User: The target is a PknH-like extracellular domain-containing protein from Dermatophilaceae.

Target sequence: MLRRCLSFGSILLLSACTLSPGGLSEKQVGSALPTAGELGREWQLVGTTTQRPAEASWDDALTDASAEDPACRTALLALEEALVTPEPARFARSVYRNPTQGANADRDLTVTVETFDAPPDRPAAVRAMTEACTEPMRTRAGIRTVTMTVTEHDDSNANTAGYSVTYNTDGLRYSFDYVLARRTHAVVAASVTGPSSSANQRLLRQAVELTGTNLDRAGGTQPTP

Starting minibinder: MDYQLFINLDYTDDGPVAYLTVVDEDGNSTRVAREDADPDSPAYQLARVAAKSMPTGLEEALR

This is the structural model for those sequences.
């Protein structure tokens, strides 16, 4: 069985063994991520990984929110499912840092590529979530009440969606912007920490578009259905 | 008083490590490595909620 599977499977394994949908290898997917220079002079590459992290369950964080805004909670759980399923054929992520000037903290930007036979419609799941989550939602962190506020970006379309999030507990805030885009065989996502701004939202869209262009180059010509 | 949390990843030979920085309204910052952070502190609890409720990219470092 192994010998015969390897004979036919070797043909199949050679054809699909290390390749993602669209014919991209792990190395090619990693190489599609932007260089720091492509993001701008202020950004430095921190690191790149091709190992997808284990997924955390969102349900525990959202448990207390269900009584106050069940539609938003349901949409967030549906978004979680859309972001973890199906499992990608390939994964790559880079982290970039904009170093501070003085007393402020460094800002991190992340770009992630996931490849698929048929990419899930993650932009639609994001839009459904941002449409349902129009009011601040309360949840808990241990004994602390945390308020989560979600704001949709103005320039979403069928293949691209983005949003801003702020978590707040007693005046301590954590914020980020997030953008994702669906491609023929991939989903590309980018995020940046810090208070939301139009400049950050544009940077994320540019990072996502650049990465998609690099994927197209790495795969050569696409065509096909 | 309003504070801004930043969470940064460094990749080490032992994997990713997170650092938490709290910046006050005057721009003064306090940085704490994850290993030294009080797990009951507001900053650590907020970071964990964020990592468990949105795609932040922090999941590995905050597990």

Model: All structures and binding changes here are computed predictions, not laboratory measurements.

User: The first candidate changes the binder's F to M at position 6 and L to V at position 58. What happens?

Model: F6 rests against target A105, and L58 grazes target Y174. Predicted binding is weaker with the pair. M6 also reaches target R107, T193 and G194, while V58 has no lasting contact. Either substitution could be responsible, and the starting design remains the template.

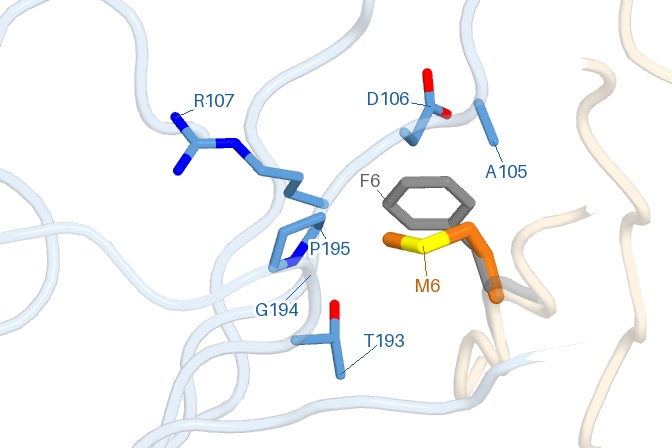
F to M at position 6 near target A105, R107 and T193, with the old side chain gray, the new one orange and target residues blue. Dashes in these pictures mark polar contacts in a single prediction; a bond that most other predictions lack is treated as absent in the text.

User: What about Y to F at position 3 and V to M at position 22?

Model: Both original residues touch target L172, and Y3 forms backbone hydrogen bonds with target G171 and R173. The modelled interface deteriorates sharply. F3 keeps its contacts, but M22 only brushes L172, and binder D40 loses its backbone bond to target R144. The longer methionine may disturb local packing.

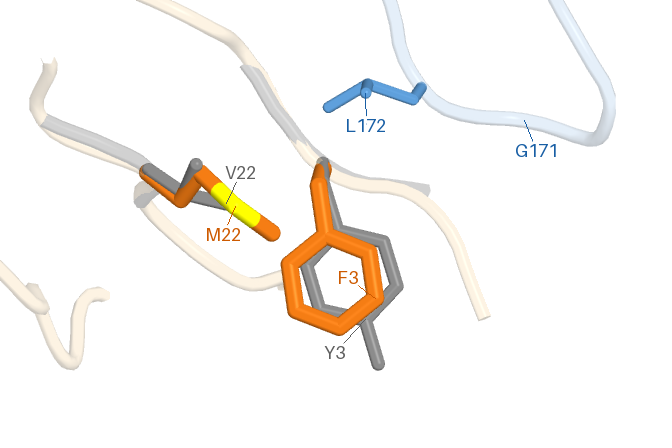
Y to F at position 3 and V to M at position 22, beside target G171 and L172.

User: And D to I at position 10 with A to R at position 50?

Model: D10 forms a salt bridge with target R97, while A50 nestles against target Y167 and Y174. Predicted binding is much weaker, and the binder cannot be placed reliably. Losing the charge pair or crowding the tyrosines with arginine could each explain this.

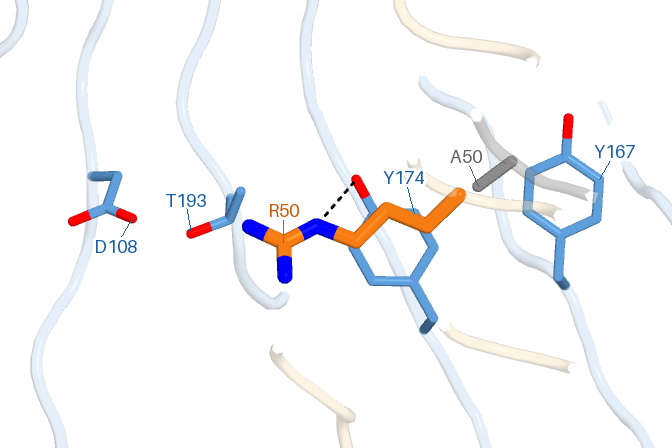
A to R at position 50, with target Y167 and Y174.

User: Next is A to K at position 43 with L to F at position 58.

Model: A43 lightly contacts target L172, as L58 does target Y174. The modelled interface deteriorates. F58 finds no stable partner, and K43 presses against L172, while binder V22 loses L172 and binder D40 loses its bond to target R144. Lysine may be displacing its neighbours.

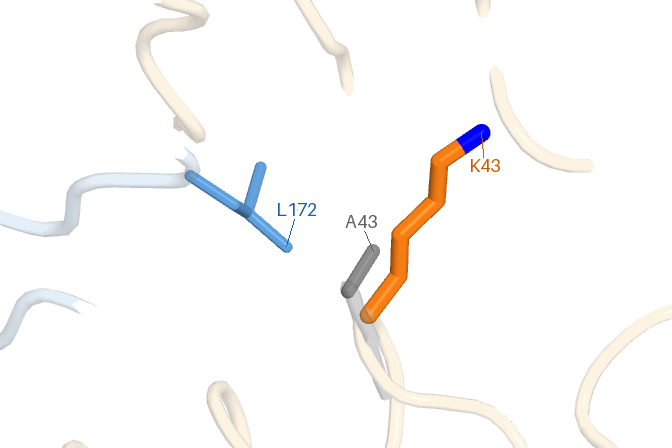
A to K at position 43, beside target L172.

User: How do Q to S at position 45 and L to F at position 46 fare?

Model: In the binder's first helix, Q45 lies against target A141 and R144, and L46 sits among target V146, Y167, L172, R173 and Y174. This pair gives far weaker predicted binding. S45 retains only A141. F46 adds target N168 and T169, but binder V22 loses L172, so the ring may be too bulky for this pocket.

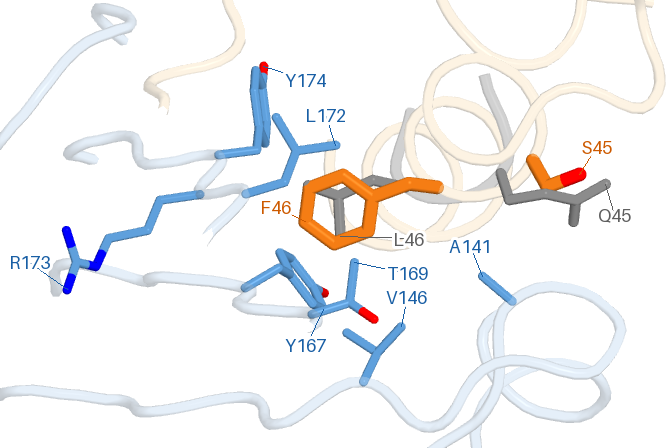
Q to S at position 45 and L to F at position 46, with target A141, Y167, L172 and Y174.

User: What follows from N to H at position 8 and Y to F at position 11?

Model: On the binder's first strand, N8 hydrogen-bonds to target D108 and the backbone of target D106, and Y11 covers target V46, G47 and V95. Predicted binding is about the same, so the template stays. H8 still bonds to D108 and F11 covers the same patch, suggesting that the tyrosine hydroxyl is dispensable.

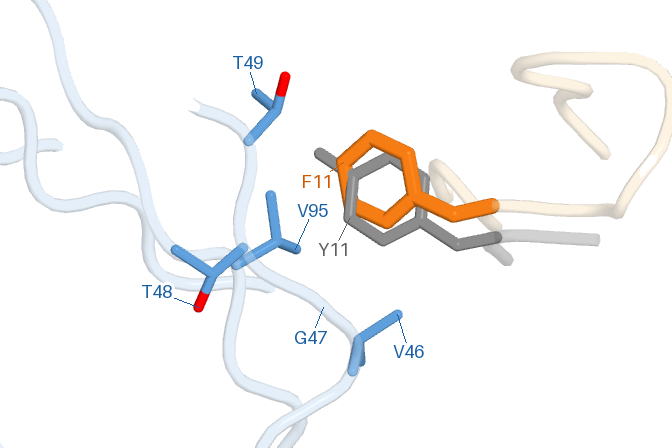
Y to F at position 11, against target V46, G47 and V95.

User: And Q to E at position 4 with N to F at position 8?

Model: Q4 touches target P195 and bonds to the backbone of target R173, while N8 bonds to target D106 and D108. The modelled interface deteriorates greatly. E4 trades its hydrogen bond for a salt bridge with R173. F8 leans on target R97 and D106 without hydrogen bonding, and binder F6 and T21 lose target A105. A large nonpolar ring probably suits this charged patch poorly.

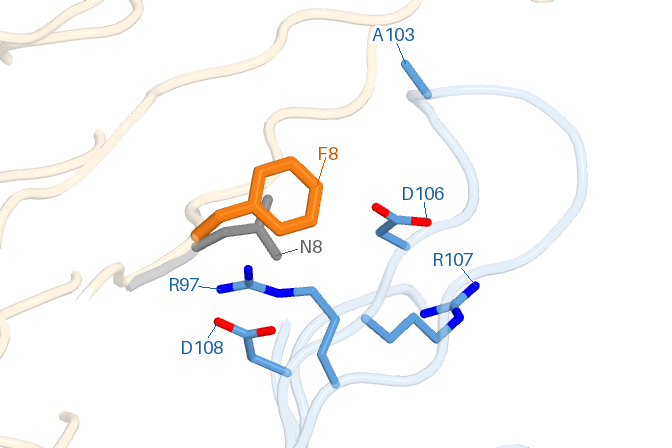
N to F at position 8, among target R97, D106 and D108.

User: What about Q to R at position 4 with V to A at position 49?

Model: Q4 contacts target R173 and P195, and V49 meets target A141, V146 and Y167. Predicted binding is essentially unchanged, and neither substitution is kept. R4 sits near the like-charged R173, and A49 makes only faint contact. A new bond from binder Q45 to the backbone of target G142 may compensate.

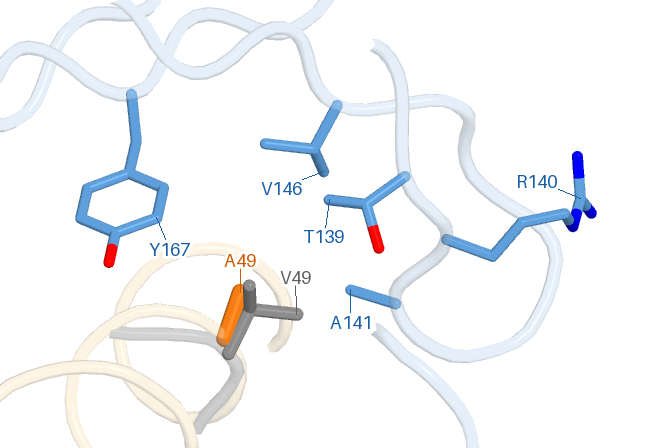
V to A at position 49, near target A141, V146 and Y167.

User: The next candidate has L to I at position 5 and F to L at position 6.

Model: L5 pairs its backbone with target R173 and touches target Y174, while F6 meets target A105. Predicted binding becomes far weaker, with no dependable placement of the binder. Strand pairing may be sensitive to side-chain shape here, but there are no reliable contacts to confirm that.

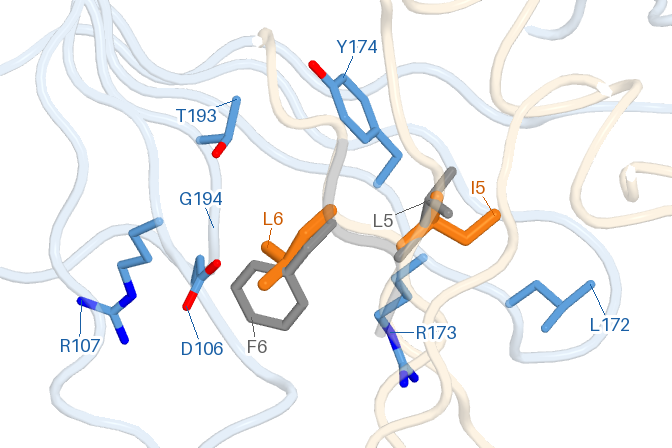
L to I at position 5 and F to L at position 6, near target R107, R173 and Y174.

User: How about L to I at position 46 with L to D at position 58?

Model: L46 occupies the pocket around target Y167 and L172, and L58 skims target Y174. The modelled interface deteriorates. I46 contacts target V146, T169, L172 and Y174, and D58 forms a salt bridge with target R93. Replacing a hydrophobic helix residue with aspartate may cost more than that bridge returns, though the two effects are not separated.

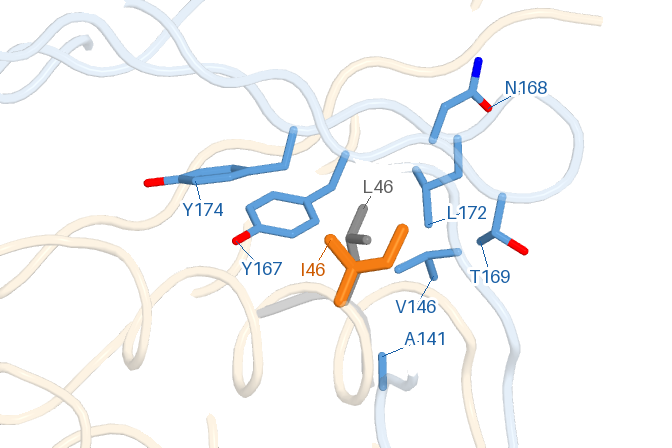
L to I at position 46, among target V146, T169, L172 and Y174.

User: And M to L at position 1 with P to S at position 55?

Model: M1 hardly reaches target G171, whereas P55 lies against target W58, L83 and Y178. The modelled interface holds roughly level, leaving the template as it is. L1 remains peripheral. S55 hydrogen-bonds to target E55 and, through its backbone, target R93, perhaps offsetting the lost hydrophobic contact.

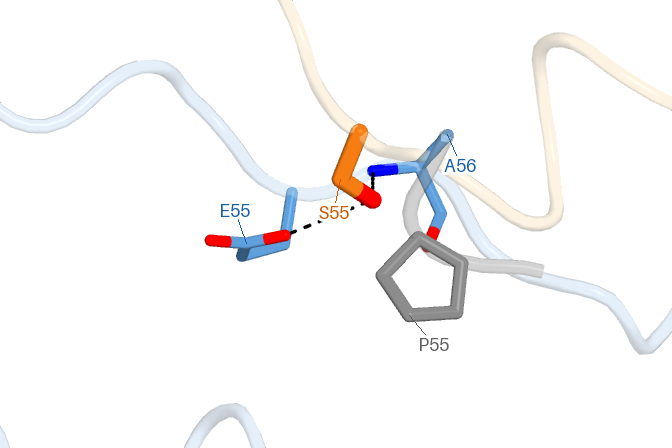
P to S at position 55 near target E55 and A56, with the old binder laid onto the new pose.

User: What do N to Y at position 8 and L to N at position 46 do?

Model: N8 bonds to target D106 and D108, and L46 fills the pocket beside target Y174. Predicted binding is much weaker, and the binder's position is uncertain. Tyrosine may be too large for the first site, and asparagine too polar for the second.

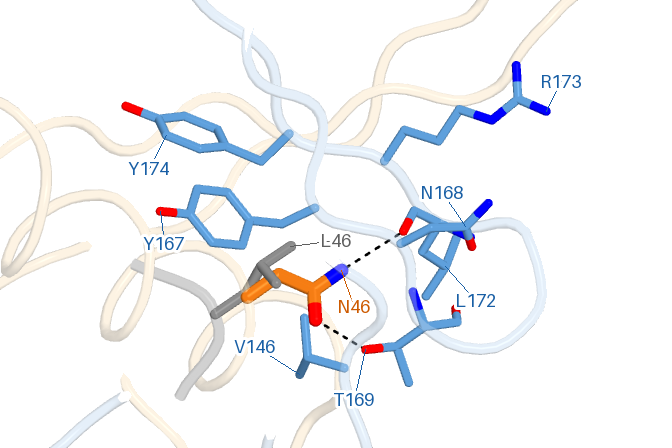
L to N at position 46, with target V146, Y167, L172 and Y174.

User: Next is E to R at position 35 with L to I at position 46.

Model: E35 is a loop residue with no lasting target contact, and L46 sits among target V146, Y167, L172, R173 and Y174. Predicted binding is stronger, and this candidate becomes the template. R35 also stays off the target, while I46 meets target Y167, N168, T169, L172 and Y174. Binder V49 shifts from target A141 to T139, binder S53 gains target L62, and binder T56 bonds to target S191. The helix may seat better, but isoleucine also appears in the weaker candidate with D58, so it cannot take sole credit.

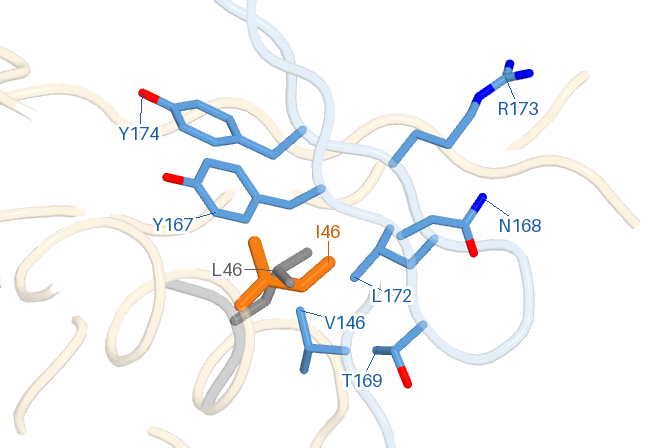
L to I at position 46, with target Y167, N168, T169, L172 and Y174.

User: On that template, what about R to Y at position 34 and Q to L at position 45?

Model: R34 has no regular target partner, and Q45 lies against target A141 and R144. The modelled interface improves, and both substitutions join the template. Y34 makes no steady contact, L45 keeps the same partners, and binder T56 loses its bond to target S191. Leucine may better match A141 and the hydrocarbon stretch of R144, although Y34 could act indirectly.

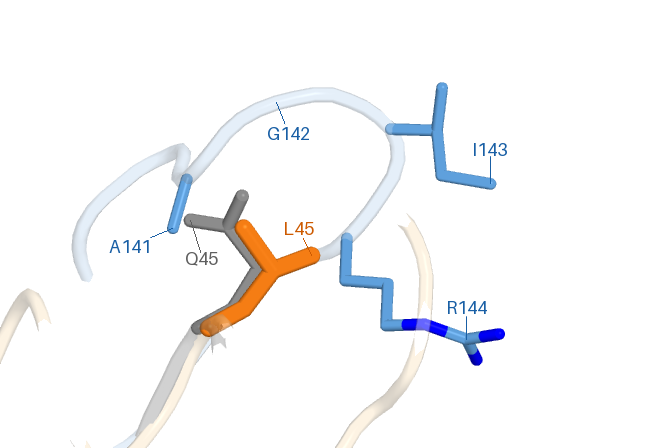
Q to L at position 45, beside target A141 and R144.

User: And D to E at position 36 with L to F at position 58?

Model: D36 has no consistent target contact, and L58 just reaches target Y174. Predicted binding stays about level, so neither is adopted. E36 and F58 are similarly peripheral, which may explain this, although binder Q4 loses its bond to target R173.

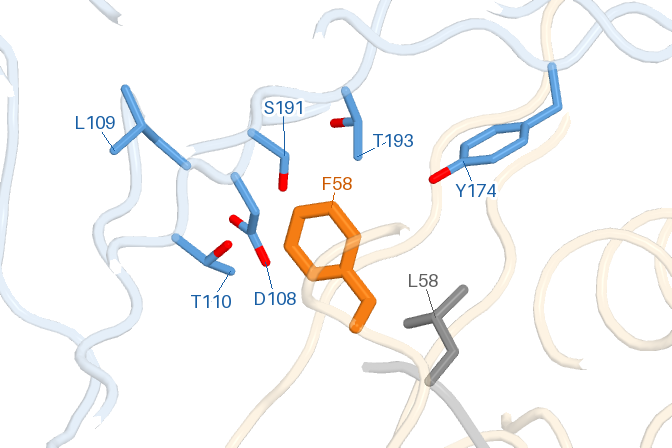
L to F at position 58, near target T110, Y174 and S191.

User: How do N to D at position 8 and I to V at position 46 compare?

Model: N8 bonds to target D106 and D108, and I46 occupies the pocket by target Y167. The modelled interface is comparable, and the template is retained. D8 gains a salt bridge with target R97 but approaches the like-charged D106, effects that may cancel. Binder V46 touches target V146, T169, L172 and Y174, apparently filling enough of the pocket.

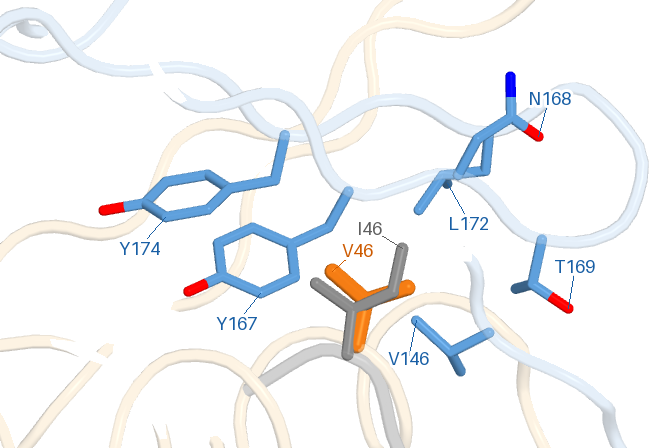
I to V at position 46, among target V146, T169, L172 and Y174.

User: What about A to V at position 43 with L to E at position 45?

Model: A43 brushes target L172, and L45 rests against target A141 and R144. Predicted binding comes out weaker, so both are dropped. V43 presses on L172 and E45 forms a salt bridge with R144, but binder D2, L5 and D40 lose packing against target R173, L172 and I143, respectively. As with lysine, added bulk at position 43 may push neighbouring contacts apart.

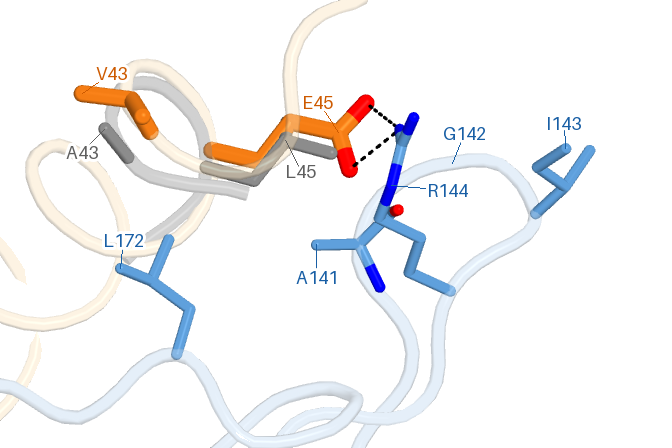
A to V at position 43 and L to E at position 45, with target A141, R144 and L172.

User: Which design is best overall, and what does this target want?

Model: The best carries R to Y at position 34, E to R at position 35, Q to L at position 45 and L to I at position 46. Its interface is modelled with confidence, and its predicted binding is stronger than the starting design's.

Final sequence: MDYQLFINLDYTDDGPVAYLTVVDEDGNSTRVAYRDADPDSPAYLIARVAAKSMPTGLEEALR

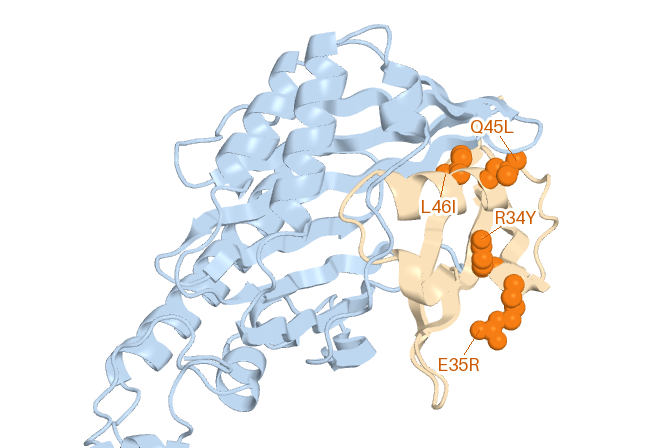
The final complex, with the target pale blue, the binder pale orange and side chains that differ from the start as orange spheres.

The predictions favor a binder strand whose positions 3 and 5 pair with the backbone of target G171 and R173. Along it, they suit L5 and F6, a polar N, H or D at position 8, an acidic residue at 10 facing target R97, and an aromatic ring at 11.

On the binder's helix, they favor leucine at 45 against target A141 and R144, a branched aliphatic residue at 46 between target Y167, L172 and Y174, and small alanines at 43 and 50. Binder M54 and P55 cover further hydrophobic surface, though serine appears tolerated at 55.

Because substitutions come in pairs, individual preferences remain inferences. With that limit, the predictions argue against F or Y at position 8, aromatic or polar residues at 46, added bulk at 22, 43 or 50, and salt bridges gained at the expense of existing packing or hydrogen bonds.